The starting design, a 91-residue minibinder, sat with its second and third helices against a helix-turn-helix domain-containing protein from Pseudomonadota. All structures and effects on binding described here came from a prediction model, not from laboratory measurements.

Target sequence: MSAAYSIGDLARATGVKATTIRWYEQEGWLPPPARTEGGHRAYSEAHLRRLGFIRHARELGFDSAAIHALLDLADHPEADCSAAHRLATAQMREIDARLRRLEALRAELDRMATSCAGAVIGECRIIETLADFEHGHCDDPTHGGDRRAG

Starting design: MSREELREELRELIEEVDEDDAFDMLDDIEDYIFEIFYRAKKRARKAVKERGGGEEAERRLERIERILDFIEDMLYDFLYELMKMVEEAFQ

Here is the predicted structure of the unmutated complex.
């Protein structure tokens, strides 16, 4: 049977809120659905696939302008693919930057955890770092940040 | 009450809350609609199975689900229109 989804069923199947689906219709990102004889919206498998495309693009971090551009390209399969390649390449760079930041965070936690091995709580760097409320004093160039003096 | 009168009432009431709070309240309402109809469909399926399975039970379930779909669509239509009115009131 050709699938006909209510807006509620579409929202549940995709995890996209119904009012967001309605917004996509108004913006032209989704084509208008058919109506049943009872008057409610009937969405097709094509709507489901297109909504999945939009959701996946959002999960990859594309903003609305990029998603709009990607949808326009998808609607014109004869068009040059270079714009899609540029959008994807820019997003790959953003993902790489995020990965580097996460790797740095993980390495920081590893160093803090290693420095606490075998130590008492009062000397634990993890606790000191989380409890540090006097951050600005360490930036003073005249401040003797030299630990050996004290 | 006319649509224009509702818009004026909303504008006056919304002046007491900021835009983010207004949309948070509408999002809460949407979450309740989503959950209520999810539960209603599950309850209908359970009730129809308990009275017996087969072709007759499945047709009865389909009829119930069509009624629920109609009501849910209407509620989301109303909610979406309300969100647009709230958006306009803050412009």
């Amino acid at each position: 049977m050709s699938a006909a989804y209510s807006i509620g069923d579409l929202a549940r199947a995709t995890g996209v809120k119904a009012t967001t689906i309605r917004w996509y219709e108004q913006e032209g990102w989704l084509p208008p659905p058919a109506r049943t004889e009872g008057g409610h919206r009937a969405y097709s498998e094509a709507h489901l696939r297109r909504l999945g495309f939009i959701r996946h693009a959002r999960e990859l971090g594309f903003d609305s302008a990029a998603i709009h551009a990607l949808l326009d390209l998808a609607d014109h399969p004869e068009a040059d693919c270079s714009a899609a390649h540029r959008l994807a390449t820019a997003q790959m760079r953003e993902i790489d930057a995020r990965l580097r930041r996460l790797e740095a965070l993980r390495a920081e936690l590893d160093r803090m955890a290693t420095s606490c091995a075998g130590a008492v709580i009062g000397e634990c760097r993890i606790i000191e770092t989380l409890a540090d409320f006097e951050h600005g004093h360490c930036d003073d160039p005249t401040h003797g940040g030299d630990r050996r003096a004290g | 009450m006319s649509r224009e009168e509702l818009r004026e009432e909303l504008r006056e009431l919304i002046e007491e809350v900021d835009e983010d709070d207004a949309f948070d309240m509408l999002d809460d309402i949407e979450d309740y609609i989503f959950e209520i109809f999810y539960r209603a469909k599950k309850r209908a399926r359970k009730a129809v199975k308990e009275r017996g399975g087969g072709e007759e039970a499945e047709r009865r379930l389909e009829r119930i689900e069509r009624i629920l779909d109609f009501i849910e669509d209407m509620l989301y239509d109303f909610l979406y229109e309300l969100m647009k009115m709230v958006e306009e009131a803050f412009q």

On binder helix 2, Asp27 and Asp31 formed salt bridges with target Lys17, Glu30 hydrogen-bonded to target Ala18 and Thr19, and Phe34 and Tyr38 leaned on target Arg12. On helix 3, Glu72 paired with that same arginine, Asp73 with target Arg41, and Asp77 with target Arg22 and Arg41. Binder Tyr76, Leu79, Tyr80 and Met83 covered the target helix carrying Ala18, Thr19, Arg22, Trp23 and Gln26. Each trial made one or more swaps in the best binder so far, called the reference, and was compared with it.

Trial 1, p.Asp27Ser, ranked lower than the starting design, which remained the reference. On helix 2, the aspartate's salt bridge with target Lys17 became a hydrogen bond from serine. A neutral hydroxyl attracts a lysine less than a carboxylate does, which probably explained the drop.

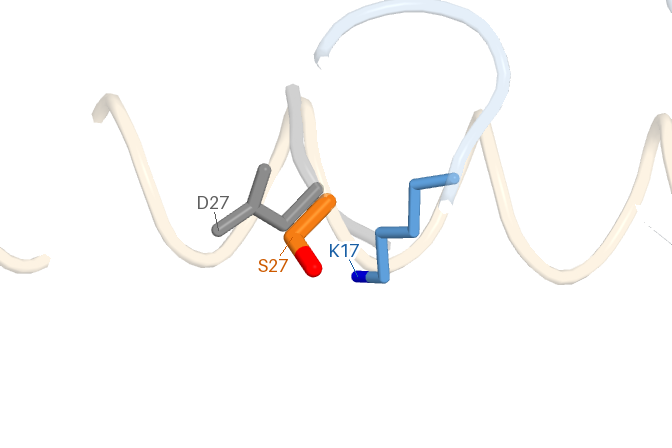
Binder p.Asp27Ser beside target Lys17, with the old side chain in gray, the new one in orange and the target in blue. These views use one predicted model apiece and draw its polar contacts as dashes; only those that persist from model to model count as bonds in the text.

Trial 2 combined p.Tyr38Leu + p.Lys84Leu and ranked higher, becoming the reference. Leu38 on helix 2 rested against target Arg12 as the tyrosine had, while position 84 on helix 3 made no lasting target contact before or after. Leucine can suit the hydrocarbon stretch of an arginine, but the contacts neither explained the gain nor showed which swap produced it.

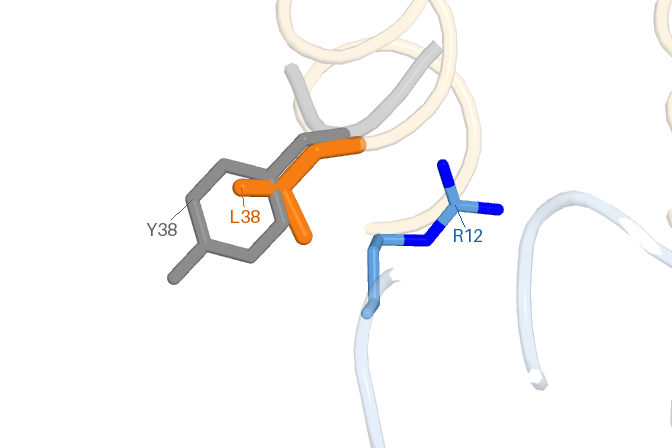
Binder p.Tyr38Leu next to target Arg12.

In trial 3, p.Asp73Glu ranked about level with the reference and was not kept. The longer acid on helix 3 preserved the contacts with target Ile7 and His40, the salt bridge with target Arg41 and the hydrogen bond to its backbone. It also packed against that arginine, and binder Phe70 replaced Asp69 against target His40. The site apparently had room for an extra methylene.

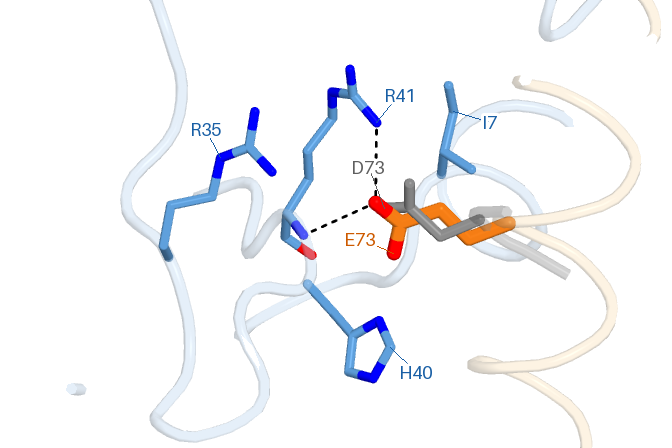
Binder p.Asp73Glu among target Ile7, Arg35, His40 and Arg41.

With p.Phe37Asp + p.Tyr76Phe, trial 4 ranked far lower. In the reference, Phe37 on helix 2 only grazed target Arg12, and Tyr76 on helix 3 lay against target Ala18. The variant could not be placed reliably, so there were no new contacts to read. Losing the tyrosine hydroxyl, trading a ring for a charge at position 37, or both could have been responsible.

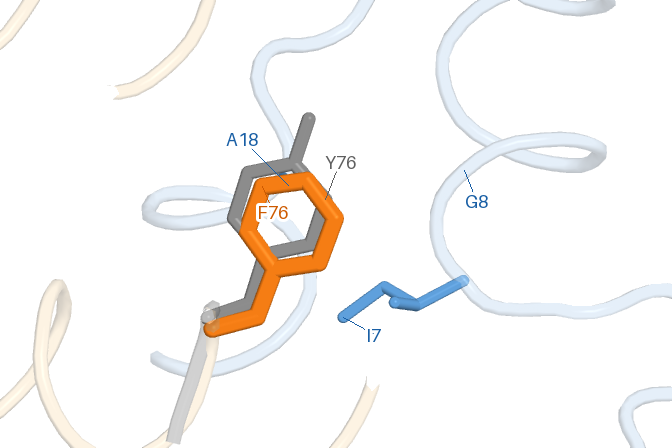
Binder p.Tyr76Phe with target Ile7, Gly8 and Ala18.

Trial 5 made the single swap p.Asp73Thr, and the design ranked far lower. No trustworthy bound arrangement emerged. Asp73 had held target Arg41 by both side chain and backbone, and threonine, neutral and branched near the main chain, cannot form that salt bridge. Since glutamate had been tolerated, the carboxylate seemed to matter more than its exact reach.

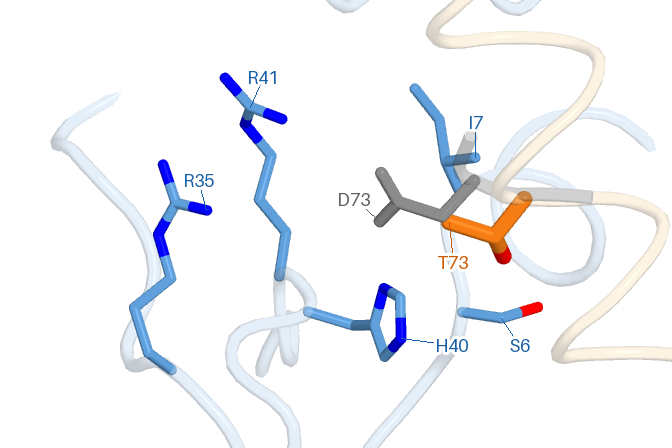
Binder p.Asp73Thr with target Ser6, Ile7, Arg35, His40 and Arg41.

The pair in trial 6, p.Glu30His + p.Tyr76Val, ranked far lower. Glu30 had touched target Lys17 and hydrogen-bonded to the backbone of target Ala18 and Thr19 and to the Thr19 side chain. A carboxylate suits the exposed amides near the start of a helix, a role histidine would probably fill poorly. Valine also offered less surface than Tyr76 to target Ala18. The variant's placement was uncertain, and the two effects could not be separated.

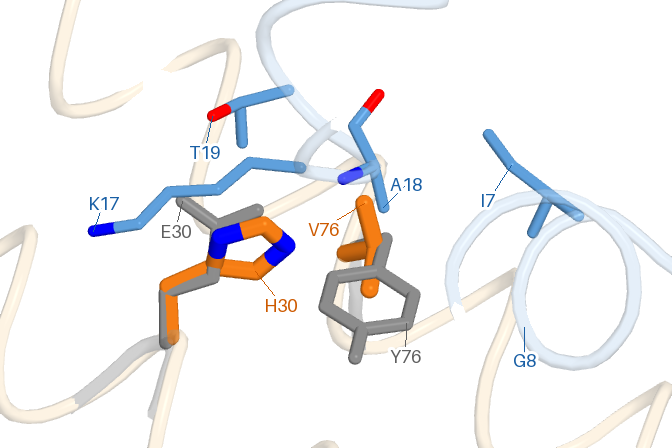
Binder p.Glu30His + p.Tyr76Val, laid onto the reference pose, near target Lys17, Ala18 and Thr19.

Trial 7 introduced p.Phe34Ser, which ranked higher and was carried forward. The phenyl ring on helix 2 had rested on target Ala11 and Arg12. Serine gave up that packing and hydrogen-bonded to the arginine through both its side chain and its backbone. As the only swap, it earned the credit, plausibly because a small polar residue let the arginine's charged head approach oxygen partners.

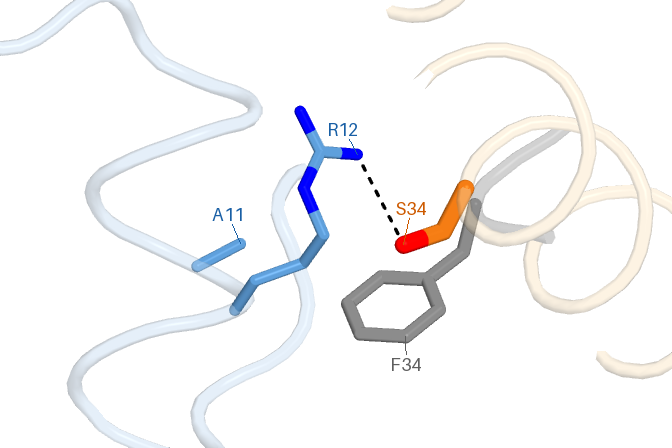
Binder p.Phe34Ser beside target Ala11 and Arg12.

Trial 8, p.Phe37Gln + p.Phe70Gln, ranked far lower. Position 37 still only brushed target Arg12, while Gln70 on helix 3 made fuller contact with target Gly38 and His40 than the phenylalanine had. Elsewhere, binder Glu30 lost its packing against target Thr19 and its bond to that residue's backbone, and the binder Ser34 backbone let go of target Arg12. Removing the rings may have shifted helix 2, outweighing the added local contact.

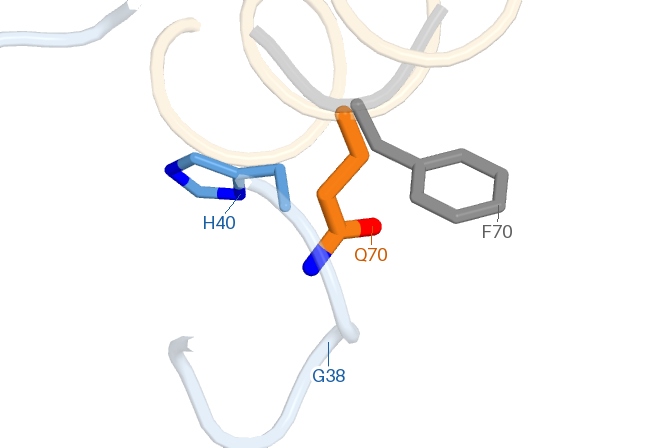
Binder p.Phe70Gln next to target Gly38 and His40.

In trial 9, p.Phe23Met + p.Arg66Asp ranked higher, and both swaps entered the reference. Position 23 on helix 2 had no persistent target contact with either side chain, and position 66 on helix 3 merely skimmed target His40 in both designs. An acid in place of an arginine might have better complemented this arginine-rich target face, but direct contacts did not account for the gain, and neither swap was tested alone.

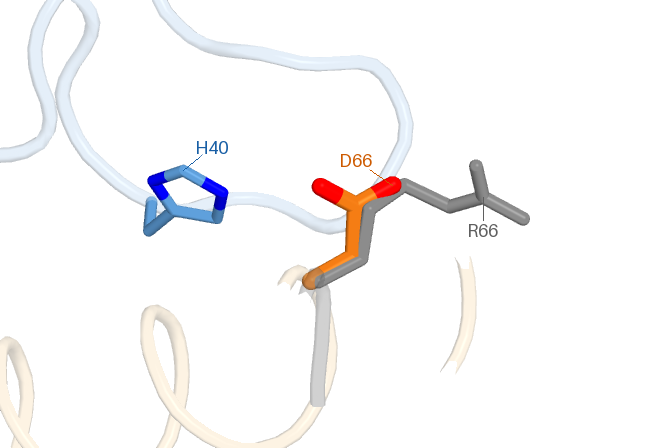
Binder p.Arg66Asp near target His40.

Trial 10 paired p.Asp31Trp + p.Ser34Glu on helix 2 and ranked lower. Tryptophan gave up the salt bridge with target Lys17 and found no stable partner. Glu34 kept the backbone hydrogen bond to target Arg12 but lost the one from the side chain, and it formed no salt bridge despite its charge. Either loss could have contributed, and a new contact between binder Tyr76 and target Ile7 did not compensate.

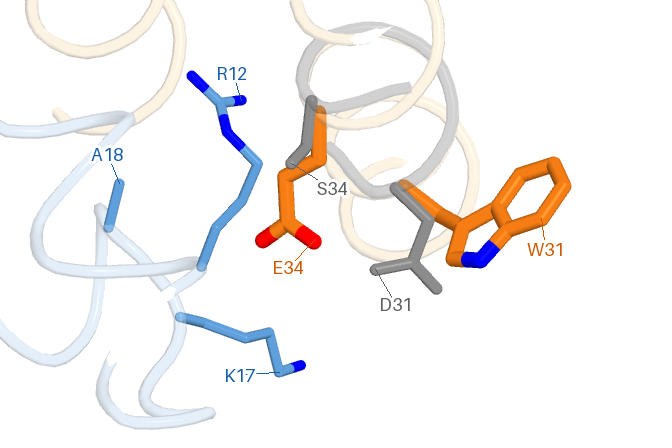
Binder p.Asp31Trp + p.Ser34Glu with target Arg12, Lys17 and Ala18.

For trial 11, the swaps were p.Ser34Asp + p.Tyr80Glu, and the result ranked far lower. Asp34 retained the backbone bond to target Arg12 and added packing and a salt bridge. On helix 3, Tyr80 had spread across target Thr19, Arg22, Trp23 and Gln26, whereas Glu80 made only a salt bridge with Arg22 and a hydrogen bond to Gln26. The lost aromatic cover was the likelier cause, and the new charge pairs did not rescue the design.

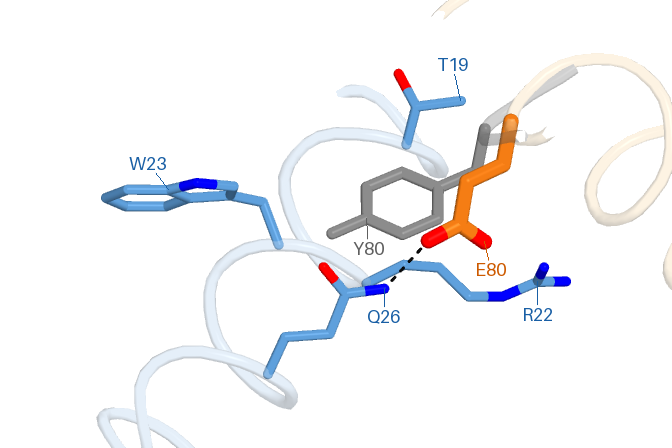
Binder p.Tyr80Glu facing target Thr19, Arg22, Trp23 and Gln26.

Trial 12, p.Phe70Ile + p.Leu79Val, left the ranking essentially unchanged, so the reference stood. Ile70 settled against target Gly38 and His40, which the phenylalanine had hardly reached, and Val79 kept the leucine's contact with target Thr19. Binder Tyr76 also picked up target Ile7. Both helix 3 positions appeared to accept another hydrophobic side chain, at least in this combination.

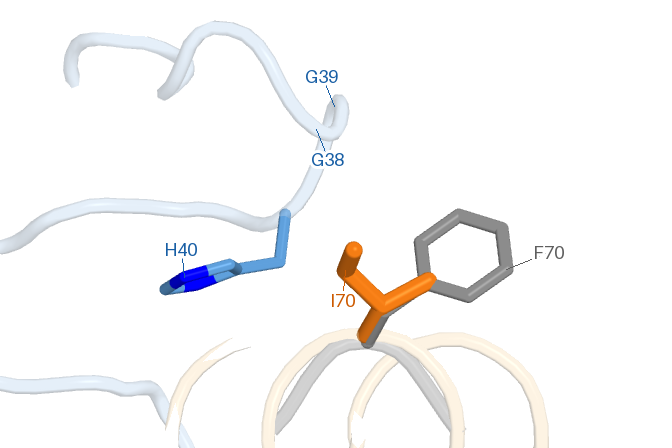
Binder p.Phe70Ile beside target Gly38, Gly39 and His40.

Carrying p.Glu30Leu + p.Tyr80Phe, the design in trial 13 ranked far lower. Leu30 touched target Thr19 but made none of the glutamate's hydrogen bonds. Phe80 stayed on target Arg22, Trp23 and Gln26, although both it and binder Leu79 lost target Thr19. Binder Asp73 gained a salt bridge with target Arg35. The missing Glu30 bonds offered the simplest explanation, though a role for the Tyr80 hydroxyl could not be excluded.

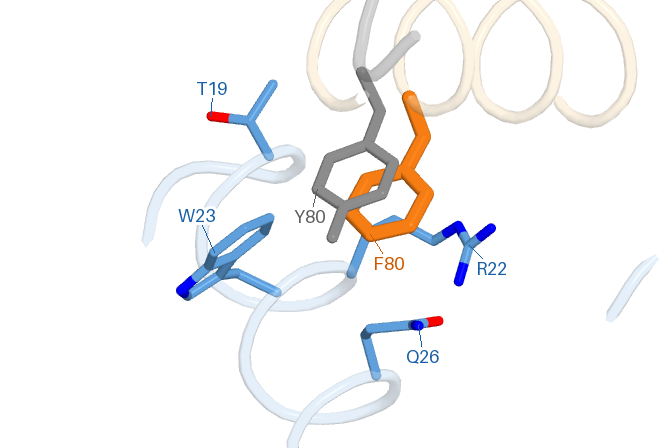
Binder p.Tyr80Phe with target Thr19, Arg22, Trp23 and Gln26.

Trial 14 applied p.Tyr76Glu + p.Tyr80Gln and ranked far lower. Glu76 still met target Ala18. Gln80 hydrogen-bonded to target Arg22 and Gln26 and lay against the arginine, but no longer covered target Thr19 or Trp23. Binder Asp73 lost its bond to the target Arg41 backbone while gaining a salt bridge with target Arg35. Flexible polar chains seemed poor substitutes for two broad rings along the target helix.

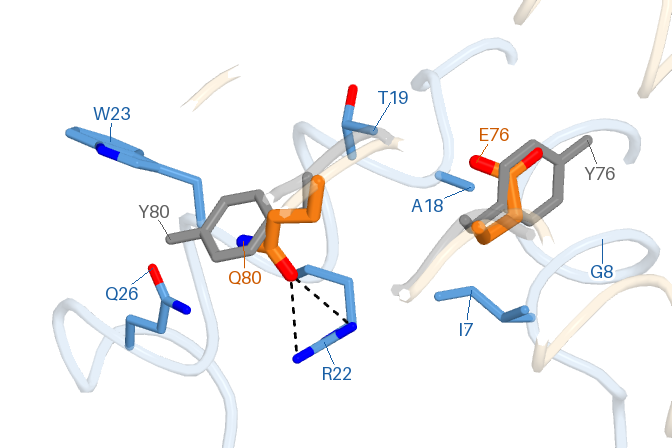
Binder p.Tyr76Glu + p.Tyr80Gln along target Ala18, Thr19, Arg22, Trp23 and Gln26.

In trial 15, p.Asp31Asn ranked on a par with the reference and was not adopted. The salt bridge from helix 2 to target Lys17 became a hydrogen bond. A similar exchange had been costly at position 27 in the starting design, but here a neutral polar partner of about the same size appeared sufficient.

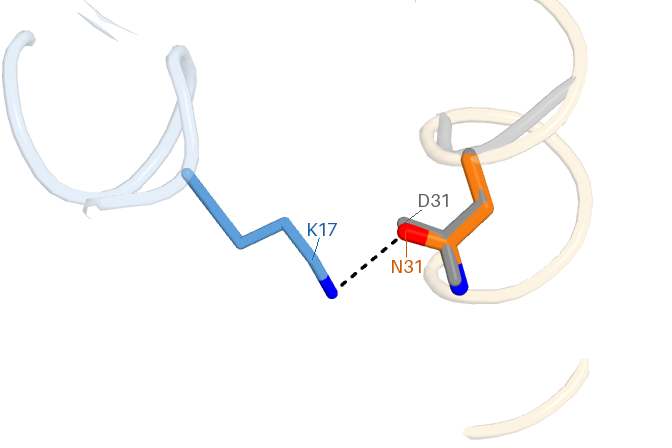
Binder p.Asp31Asn next to target Lys17.

Trial 16, p.Glu72Lys + p.Tyr76Leu, ranked far lower. Glu72 on helix 3 had paired with target Arg12, so lysine would be expected to turn attraction into repulsion, while leucine removed the ring that lay against target Ala18. The variant had no dependable docked position, leaving either explanation unconfirmed.

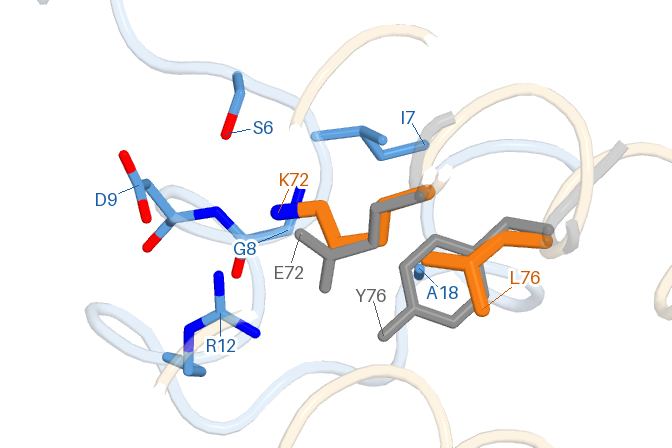
Binder p.Glu72Lys + p.Tyr76Leu, laid onto the reference pose, near target Ile7, Asp9, Arg12 and Ala18.

With p.Glu30Val + p.Tyr76Phe, trial 17 ranked far lower. Valine lost the hydrogen bonds and only grazed target Lys17, Ala18 and Thr19, while Phe76 remained against Ala18. Binder Asp73 lost target Ile7 but paired with target Arg35, binder Leu79 left target Thr19, and binder Asp27 gained packing against target Lys17. Losing Glu30 plausibly unsettled the interface, although p.Tyr76Phe had also featured in trial 4 and could not be assumed harmless.

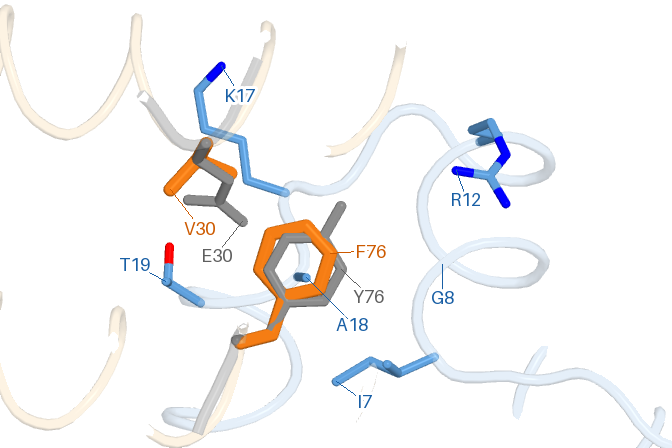
Binder p.Glu30Val + p.Tyr76Phe with target Ile7, Lys17, Ala18 and Thr19.

The best design overall was the one from trial 9. It carried p.Phe23Met + p.Phe34Ser + p.Tyr38Leu + p.Arg66Asp + p.Lys84Leu, ranked far higher than the start, and had a confidently predicted interface.

Final design: MSREELREELRELIEEVDEDDAMDMLDDIEDYISEIFLRAKKRARKAVKERGGGEEAERRLERIEDILDFIEDMLYDFLYELMLMVEEAFQ

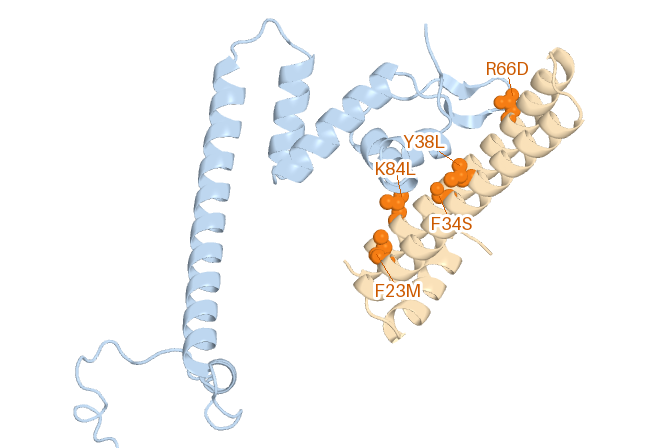
The final complex, with the target in pale blue, the binder in pale orange and the side chains that differ from the start as orange spheres.

The predictions favored a binder that met this basic target face with well-placed acids and covered its helix with aromatic rings. The clearest requirement was a carboxylate at binder position 73, either aspartate or glutamate, for target Arg41. They also favored keeping Glu30 for the backbone of target Ala18 and Thr19, Tyr76 over target Ala18, and Tyr80 across target Thr19, Arg22, Trp23 and Gln26. Every replacement of those three ranked far lower, though always alongside a second swap. Around target Arg12, the preferred binder arrangement was a small hydrogen-bonding Ser34 together with Leu38 and the acidic Glu72. Binder Asp77 bridged target Arg22 and Arg41 but was never varied.

The predictions allowed aspartate or asparagine at binder position 31 and alternative hydrophobic residues at 70 and 79. They disfavored serine at 27 and threonine at 73 and, on the evidence of paired swaps, a positive charge at 72, a bulky ring at 31, polar replacements for Phe37, and giving up either interface tyrosine for extra salt bridges or hydrogen bonds.